A nanobody against poly-beta-1,6-N-acetyl-D-glucosamine synthase

The surface that the nanobody covered on poly-beta-1,6-N-acetyl-D-glucosamine synthase was made up of the loop at the start of the target chain, a second short loop, one face and the end of a helix, and a small part of a strand.

Target sequence: METKDSYFISVIIPAYNEEKTVAEIIAKVAAVDLNKEIIVVNDGSTDSTLSVLEGIKDKYGLKIINLPENRGKGFAIRKGIQKSRGDIILTQDADLETDPSEYHKILEPILSGRTKIVFGSRFLGKINKMNKFNYIGNRLLTALANILYGIKITDEATVYKVFMRSVLDGIELKANRFELCPELVAKFAKRRYKIIEVPISFQGRSKNEGKKVRLRDGFAAIWTLLKYRFTE

Starting nanobody sequence: QLQLVESGGGLVQAGGSLRLSCTASGRTGRMGWFRQGPGKEREFVALILLRSGRPYYADSVKGRFTISRDNAKNTLYLQMNSLKSEDTAVYYCAAVAPPSSPGGEWEYWGKGTRVTVSS

Predicted structure:
Amino acid sequence: METKDSYFISVIIPAYNEEKTVAEIIAKVAAVDLNKEIIVVNDGSTDSTLSVLEGIKDKYGLKIINLPENRGKGFAIRKGIQKSRGDIILTQDADLETDPSEYHKILEPILSGRTKIVFGSRFLGKINKMNKFNYIGNRLLTALANILYGIKITDEATVYKVFMRSVLDGIELKANRFELCPELVAKFAKRRYKIIEVPISFQGRSKNEGKKVRLRDGFAAIWTLLKYRFTE
Amino acid sequence: QLQLVESGGGLVQAGGSLRLSCTASGRTGRMGWFRQGPGKEREFVALILLRSGRPYYADSVKGRFTISRDNAKNTLYLQMNSLKSEDTAVYYCAAVAPPSSPGGEWEYWGKGTRVTVSS
């Protein structure tokens, strides 16, 4: 018997070498009482990630998309969206840095009809452990996006980009790697969609301590924002 | 077509309480309350999901208002406690009903019930 809430959520989980965390995050996603499907895109993992996913597939009713080689987070997310049926798209990383119990507050602005797009903002919420260069880099990239597109957001690179499937009508997503985040911001802003931010918690992982944003990655993100400002 | 009828509005002193009701003429999905104060745009107050019964509240009413529903009677309630003068508004019941637009468009609205909070 179908629910009568008139929504269905596709939770898209790109996974690459997350054998230690992927089962736990999926259990947390599954525990959220929402009408949803869980789509996991195994992006060419070289560890036991795929075996872990297959071992829990039936328990959680997972849809697993297995890519034979790593194609990038953006590619994995685009594949997950392509195979999804939900009215609302929600992206969730395969690590434990964000908390699916917060889905309800993230969804509220869409459910109340105030917006079609919600970003979870780590900078409006509580951050525990974040690499200083990633923090500064994200703040600068966010400022650039705001200037170029005339918007007011605080967390351009957030994991939690949640939106109505219909906002993708007429949008072709092309990014294969991390530049999907600036691509989404650019294309949503150019079409004048209202973006509402909701505070979220962030718990950085110790294994990423000292990790720095590569200059190459920063330039690609800047280029993506500049490119879509003056094209498409 | 689905009809929504609100009742329970009235005049109340600040700090007082009121309970609003909304009866639906047929099956609904999620239901909610919105309000429109004098000279203001309509704003979200609260909603409740059918399947889980999970409530969601606007920050301005959290802790003071409680939404509930009686599925057997197709009736939505809003218990309003610790009322303030800024709660003065016309309160509207809203619902989504199947088959309906994906993504939460509120398709059905009542005519509203007036709540006036005096100081």

Nothing was measured: all structures and effects on binding were computed by a model. Residues were numbered sequentially along each chain, without an antibody scheme. In each round a script made a substitution in the template, meaning the best design so far.

Round 1 made Y56->S at the end of the binder's second hypervariable loop, CDR2. The starting design had no reliable pose, so the tyrosine's partners were unknown. Given the substitution, predicted binding dropped. The serine variant could not be placed reliably either, which left no contacts to explain the loss, and Y56 stayed.

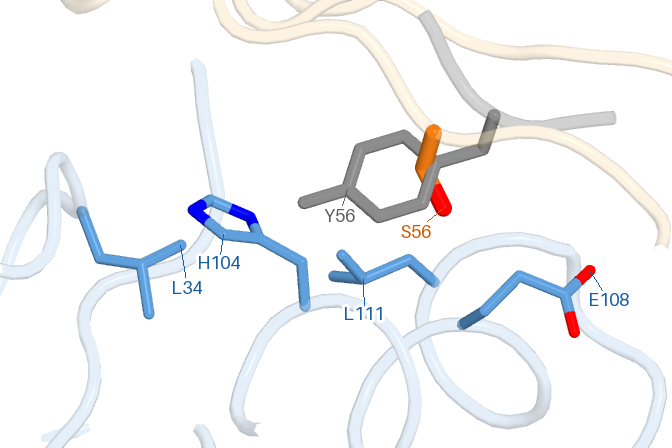
Y56->S is shown with the old side chain in gray, the new one in orange, and target residues L34, H104, E108 and L111 in blue. Throughout, dashed lines are the polar contacts of just the one model drawn; only those that persist from model to model count as bonds in the text.

Round 2 made P99->D in CDR3, where the proline likewise had no assignable partners. With this change, binding would probably be improved. The binder now took a defined pose, in which D99 only grazed target S6. So light a contact suggested an indirect effect, perhaps because removing the proline ring let the loop settle differently. This variant became the template.

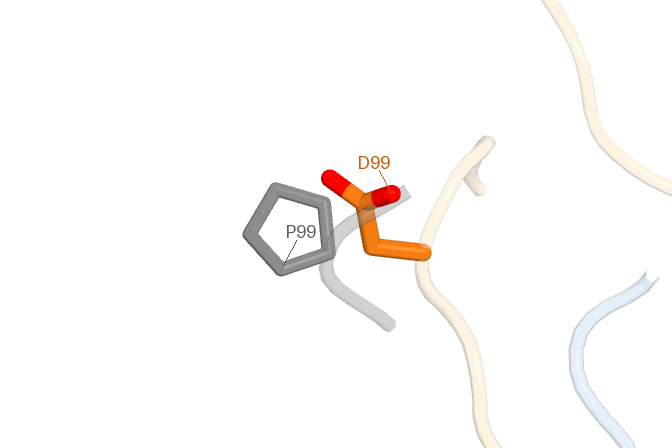
P99->D is shown with no target residue close enough to be drawn.

Round 3 made S101->F, at a CDR3 serine that lightly touched target S6. The model reported severely impaired binding. The pose became uncertain, possibly because a phenyl ring could not fit where the small serine had been, and S101 was retained.

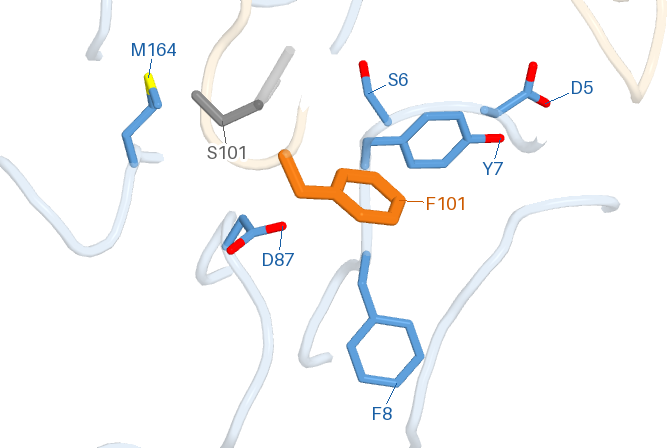
S101->F is laid onto the earlier pose, near target D5, S6, Y7, F8, D87 and M164.

Round 4 made R54->S in CDR2. The arginine had lain against H104 of the target helix and formed a hydrogen bond with it. The variant was expected to bind far worse. It had no dependable pose, and serine was probably too short to maintain the packing against the histidine. The template was unchanged.

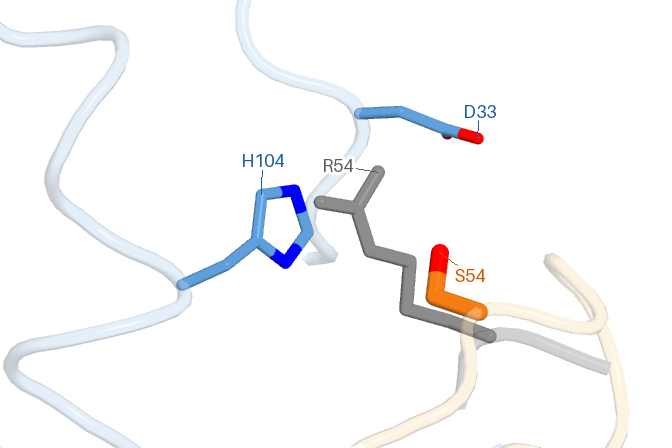
R54->S is shown with target D33 and H104.

Round 5 made R54->F, replacing the same arginine at target H104. The predicted direction of binding was sharply upward. F54 rested against H104 without a hydrogen bond. Elsewhere, binder W106 gained a hydrogen bond to the backbone of target L111, while binder L50 and P102 lost their packing against target T3 and S6, respectively. Taken with the serine result, this suggested that position 54 needed a broad surface against the histidine ring more than a polar partner for it. F54 joined D99 in the template.

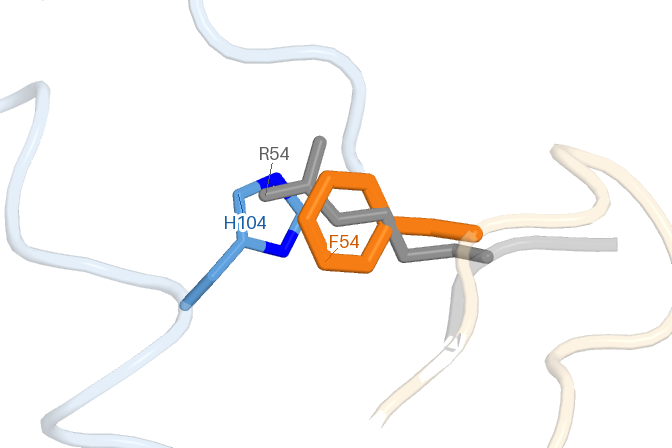
R54->F is shown with target H104.

Round 6 made Y56->W. In the current template the tyrosine formed a hydrogen bond to target H104 and lay across H104, E108 and L111, on successive turns of the helix. Predicted binding fell steeply. No trustworthy pose remained, and the substitution was dropped. Since both a smaller and a larger residue had fared worse, the site seemed to suit the size of tyrosine and the placement of its hydroxyl.

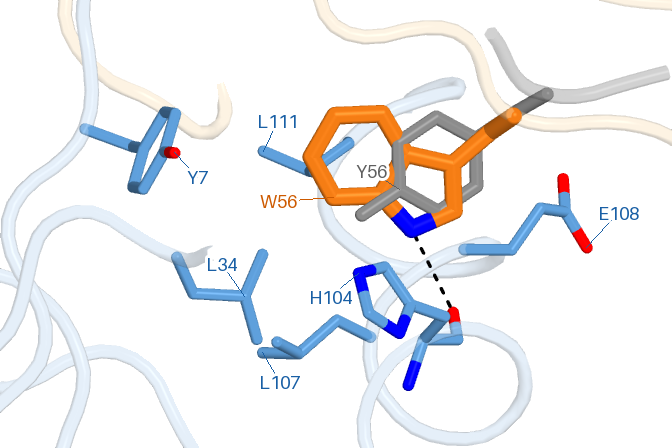
Y56->W is shown with target Y7, L34, H104, L107, E108 and L111.

Round 7 made R51->W, at a CDR2 residue whose backbone formed a hydrogen bond to target D5. Binding would probably be compromised, according to the model. W51 only brushed D5, and the hydrogen bond was gone. The bulky ring may have shifted the loop, which is one way a side chain can disturb a bond made by the main chain. R51 was kept.

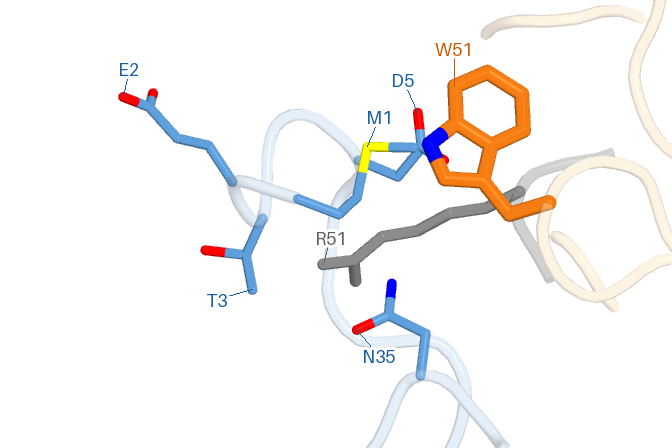
R51->W is shown with target M1, E2, T3, D5 and N35.

Round 8 made R30->F in CDR1. The arginine had packed against target Y7 and L111, with hydrogen bonds to Y7 and to the L111 backbone. The computed result was greatly impaired binding. The model could no longer place the binder with confidence. Arginine had linked the target's opening loop to its helix, and a ring with no hydrogen-bond donor presumably could not do the same. R30 stayed.

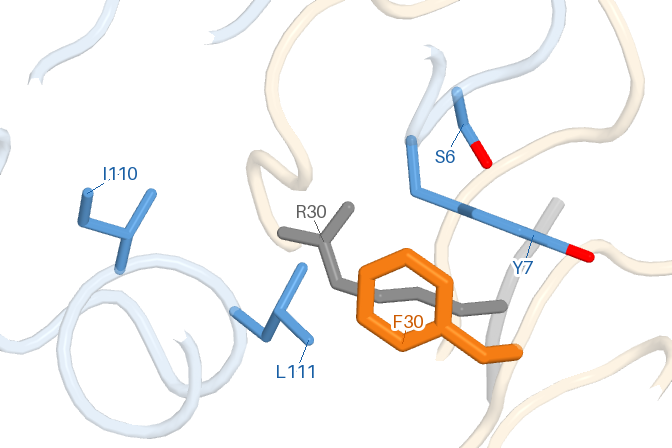
R30->F is shown with target S6, Y7, I110 and L111.

Round 9 made L47->K at the base of CDR2, where the leucine sat against target L111 and S112. The variant was predicted to bind much worse. It had no settled pose, plausibly because burying a charge against the target's leucine cost too much in lost hydration. L47 was retained.

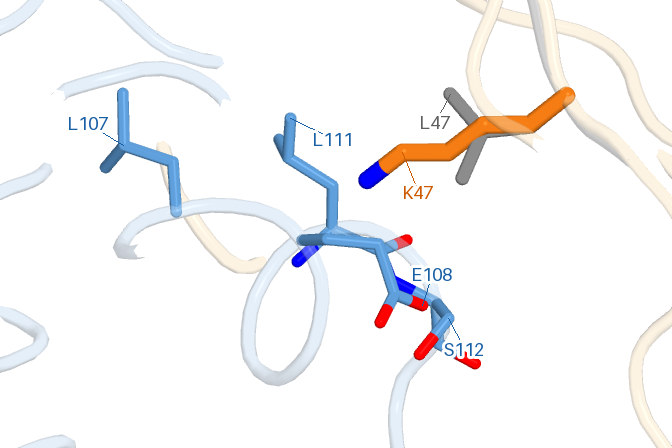
L47->K is laid onto the earlier pose, near target L107, E108, L111 and S112.

Round 10 made W106->Y in CDR3. The tryptophan had packed against target S112 and was hydrogen-bonded to the backbone of L111 and S112. The modelled direction of binding was steeply downward. The pose was uncertain and the variant was set aside. Backbone carbonyls at the end of a helix often lack partners, and the tyrosine hydroxyl may have been unable to reach them as the indole NH could.

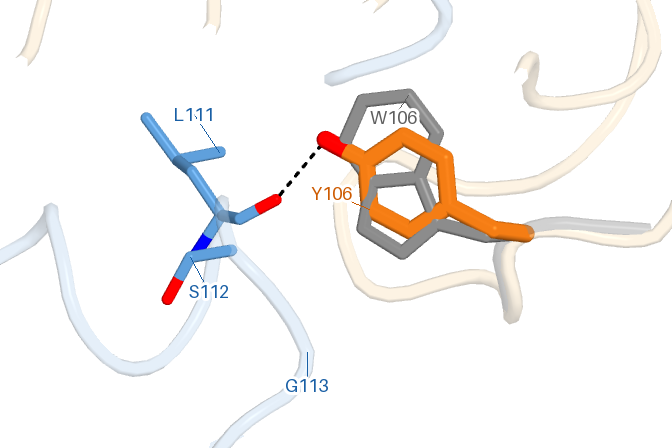
W106->Y is shown with target L111, S112 and G113.

Round 11 made R27->N, at a CDR1 arginine with no persistent contact with the target. Computed binding dropped. The asparagine had no lasting partner either, so direct contacts did not explain the result. A loss of attraction to the nearby acidic E2 of the target was one possibility. R27 remained.

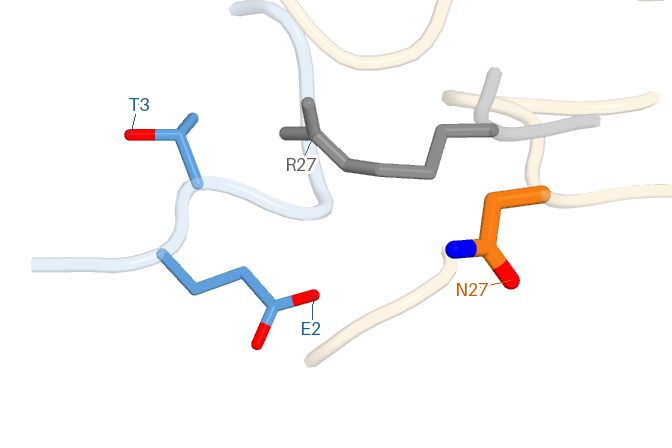
R27->N is shown with target E2 and T3.

Round 12 made W106->S, removing the indole that met target L111 and S112. The prediction was that binding would be badly compromised. No reliable pose emerged, and serine was probably too small either to pack against the helix end or to reach its backbone. The template stood.

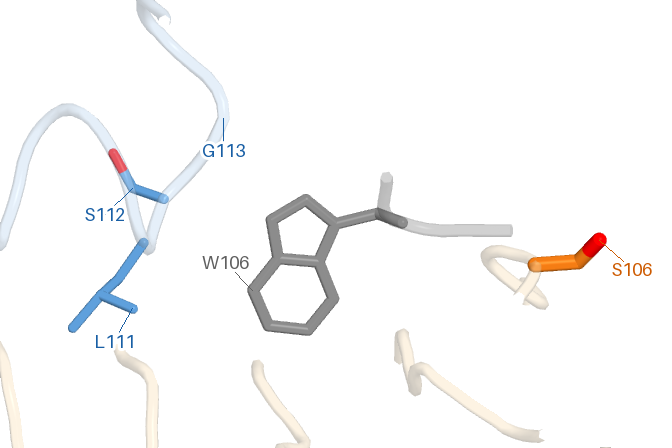
W106->S is laid onto the earlier pose, near target L111, S112 and G113.

Round 13 made W106->F, placing a phenyl ring where tryptophan had engaged the same helix end. The model returned strongly impaired binding. F106 still lay against target S112, but the hydrogen bonds to the target backbone were absent. Aromatic packing alone therefore appeared insufficient, and W106 was kept.

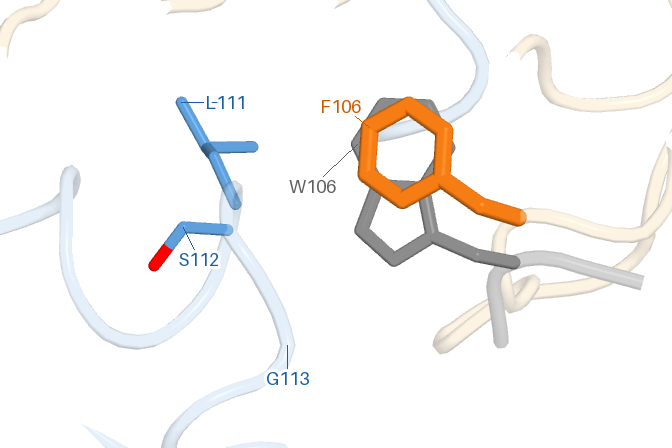
W106->F is shown with target L111, S112 and G113.

Round 14 made G103->L, at a CDR3 glycine in faint contact with target Y7 and M164. The variant was expected to bind worse. L103 packed against target Y7, D87 and M164, but binder R30 lost its packing against target L111. The new contacts may have come at the expense of a more useful one, or the loop may have needed the flexibility of glycine. G103 stayed.

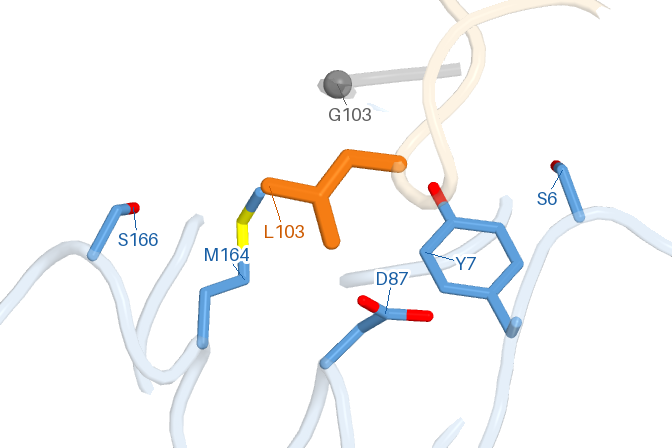
G103->L is shown with the old binder laid onto the new pose, near target S6, Y7, D87, M164 and S166.

Round 15 made W106->M, exchanging the ring at target L111 and S112 for a flexible nonpolar chain. Predicted binding moved far downward. M106 only skimmed those residues and made no hydrogen bond to them, and new packing of binder F44 against target R114 did not compensate. The template kept its tryptophan, which apparently combined a large flat face with a well-placed donor as none of the replacements could.

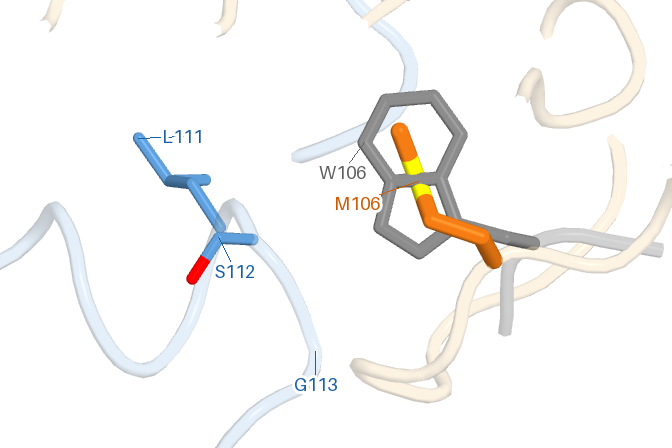
W106->M is shown with target L111, S112 and G113.

Round 16 made P102->R, at a CDR3 proline that just reached target M164. Binding would probably be improved, the model indicated. R102 held no consistent contact with the target, so the contacts left the gain unexplained. A change in loop shape, or a loose attraction to target D87 and D169, might have contributed. The substitution was carried forward.

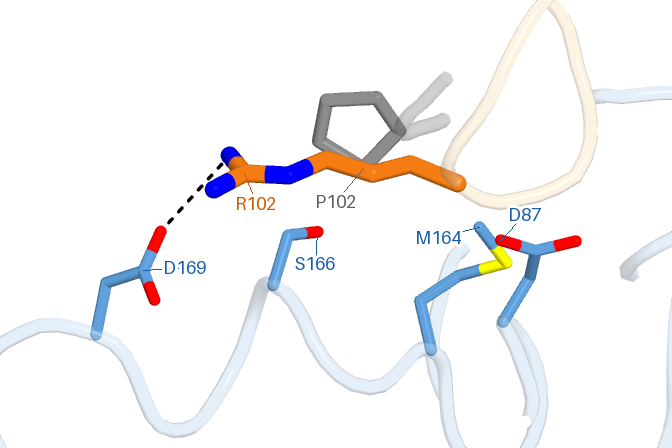
P102->R is shown with target D87, M164, S166 and D169.

The best design of the series carried R54->F/P99->D/P102->R. It ranked far above the start in predicted binding, and its interface was modelled with confidence.

Final nanobody sequence: QLQLVESGGGLVQAGGSLRLSCTASGRTGRMGWFRQGPGKEREFVALILLRSGFPYYADSVKGRFTISRDNAKNTLYLQMNSLKSEDTAVYYCAAVAPDSSRGGEWEYWGKGTRVTVSS

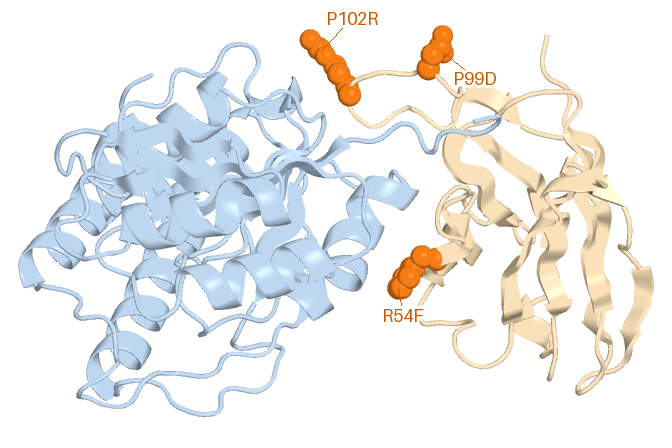
The whole final complex is shown with the target in pale blue, the binder in pale orange, and the side chains of R54->F/P99->D/P102->R as orange spheres.

The predictions favored a binder that held the target's helix and opening loop together. Along the helix, they favored phenylalanine at binder position 54 against target H104, tyrosine at 56 across H104, E108 and L111, and leucine at 47 against L111 and S112. The target's backbone called for well-placed hydrogen-bond donors: tryptophan at 106 for the helix end, and arginine at 30, which in the final model reached the backbone of target D5, S6 and L111. The opening loop was also held by the binder's main chain, through L50 and R51 at target D5 and through A97 and P98 at target S6.

Around this core, the predictions favored keeping binder R51 and R27, which in the final model formed a salt bridge with target D33 and packed against target E2, respectively. In CDR3 they preferred aspartate at 99 and arginine at 102 to proline, although neither made a firm contact. They disfavored added bulk at 101 and 103, a positive charge at 47, a short side chain at 54, and every tested replacement of R30, Y56 and W106.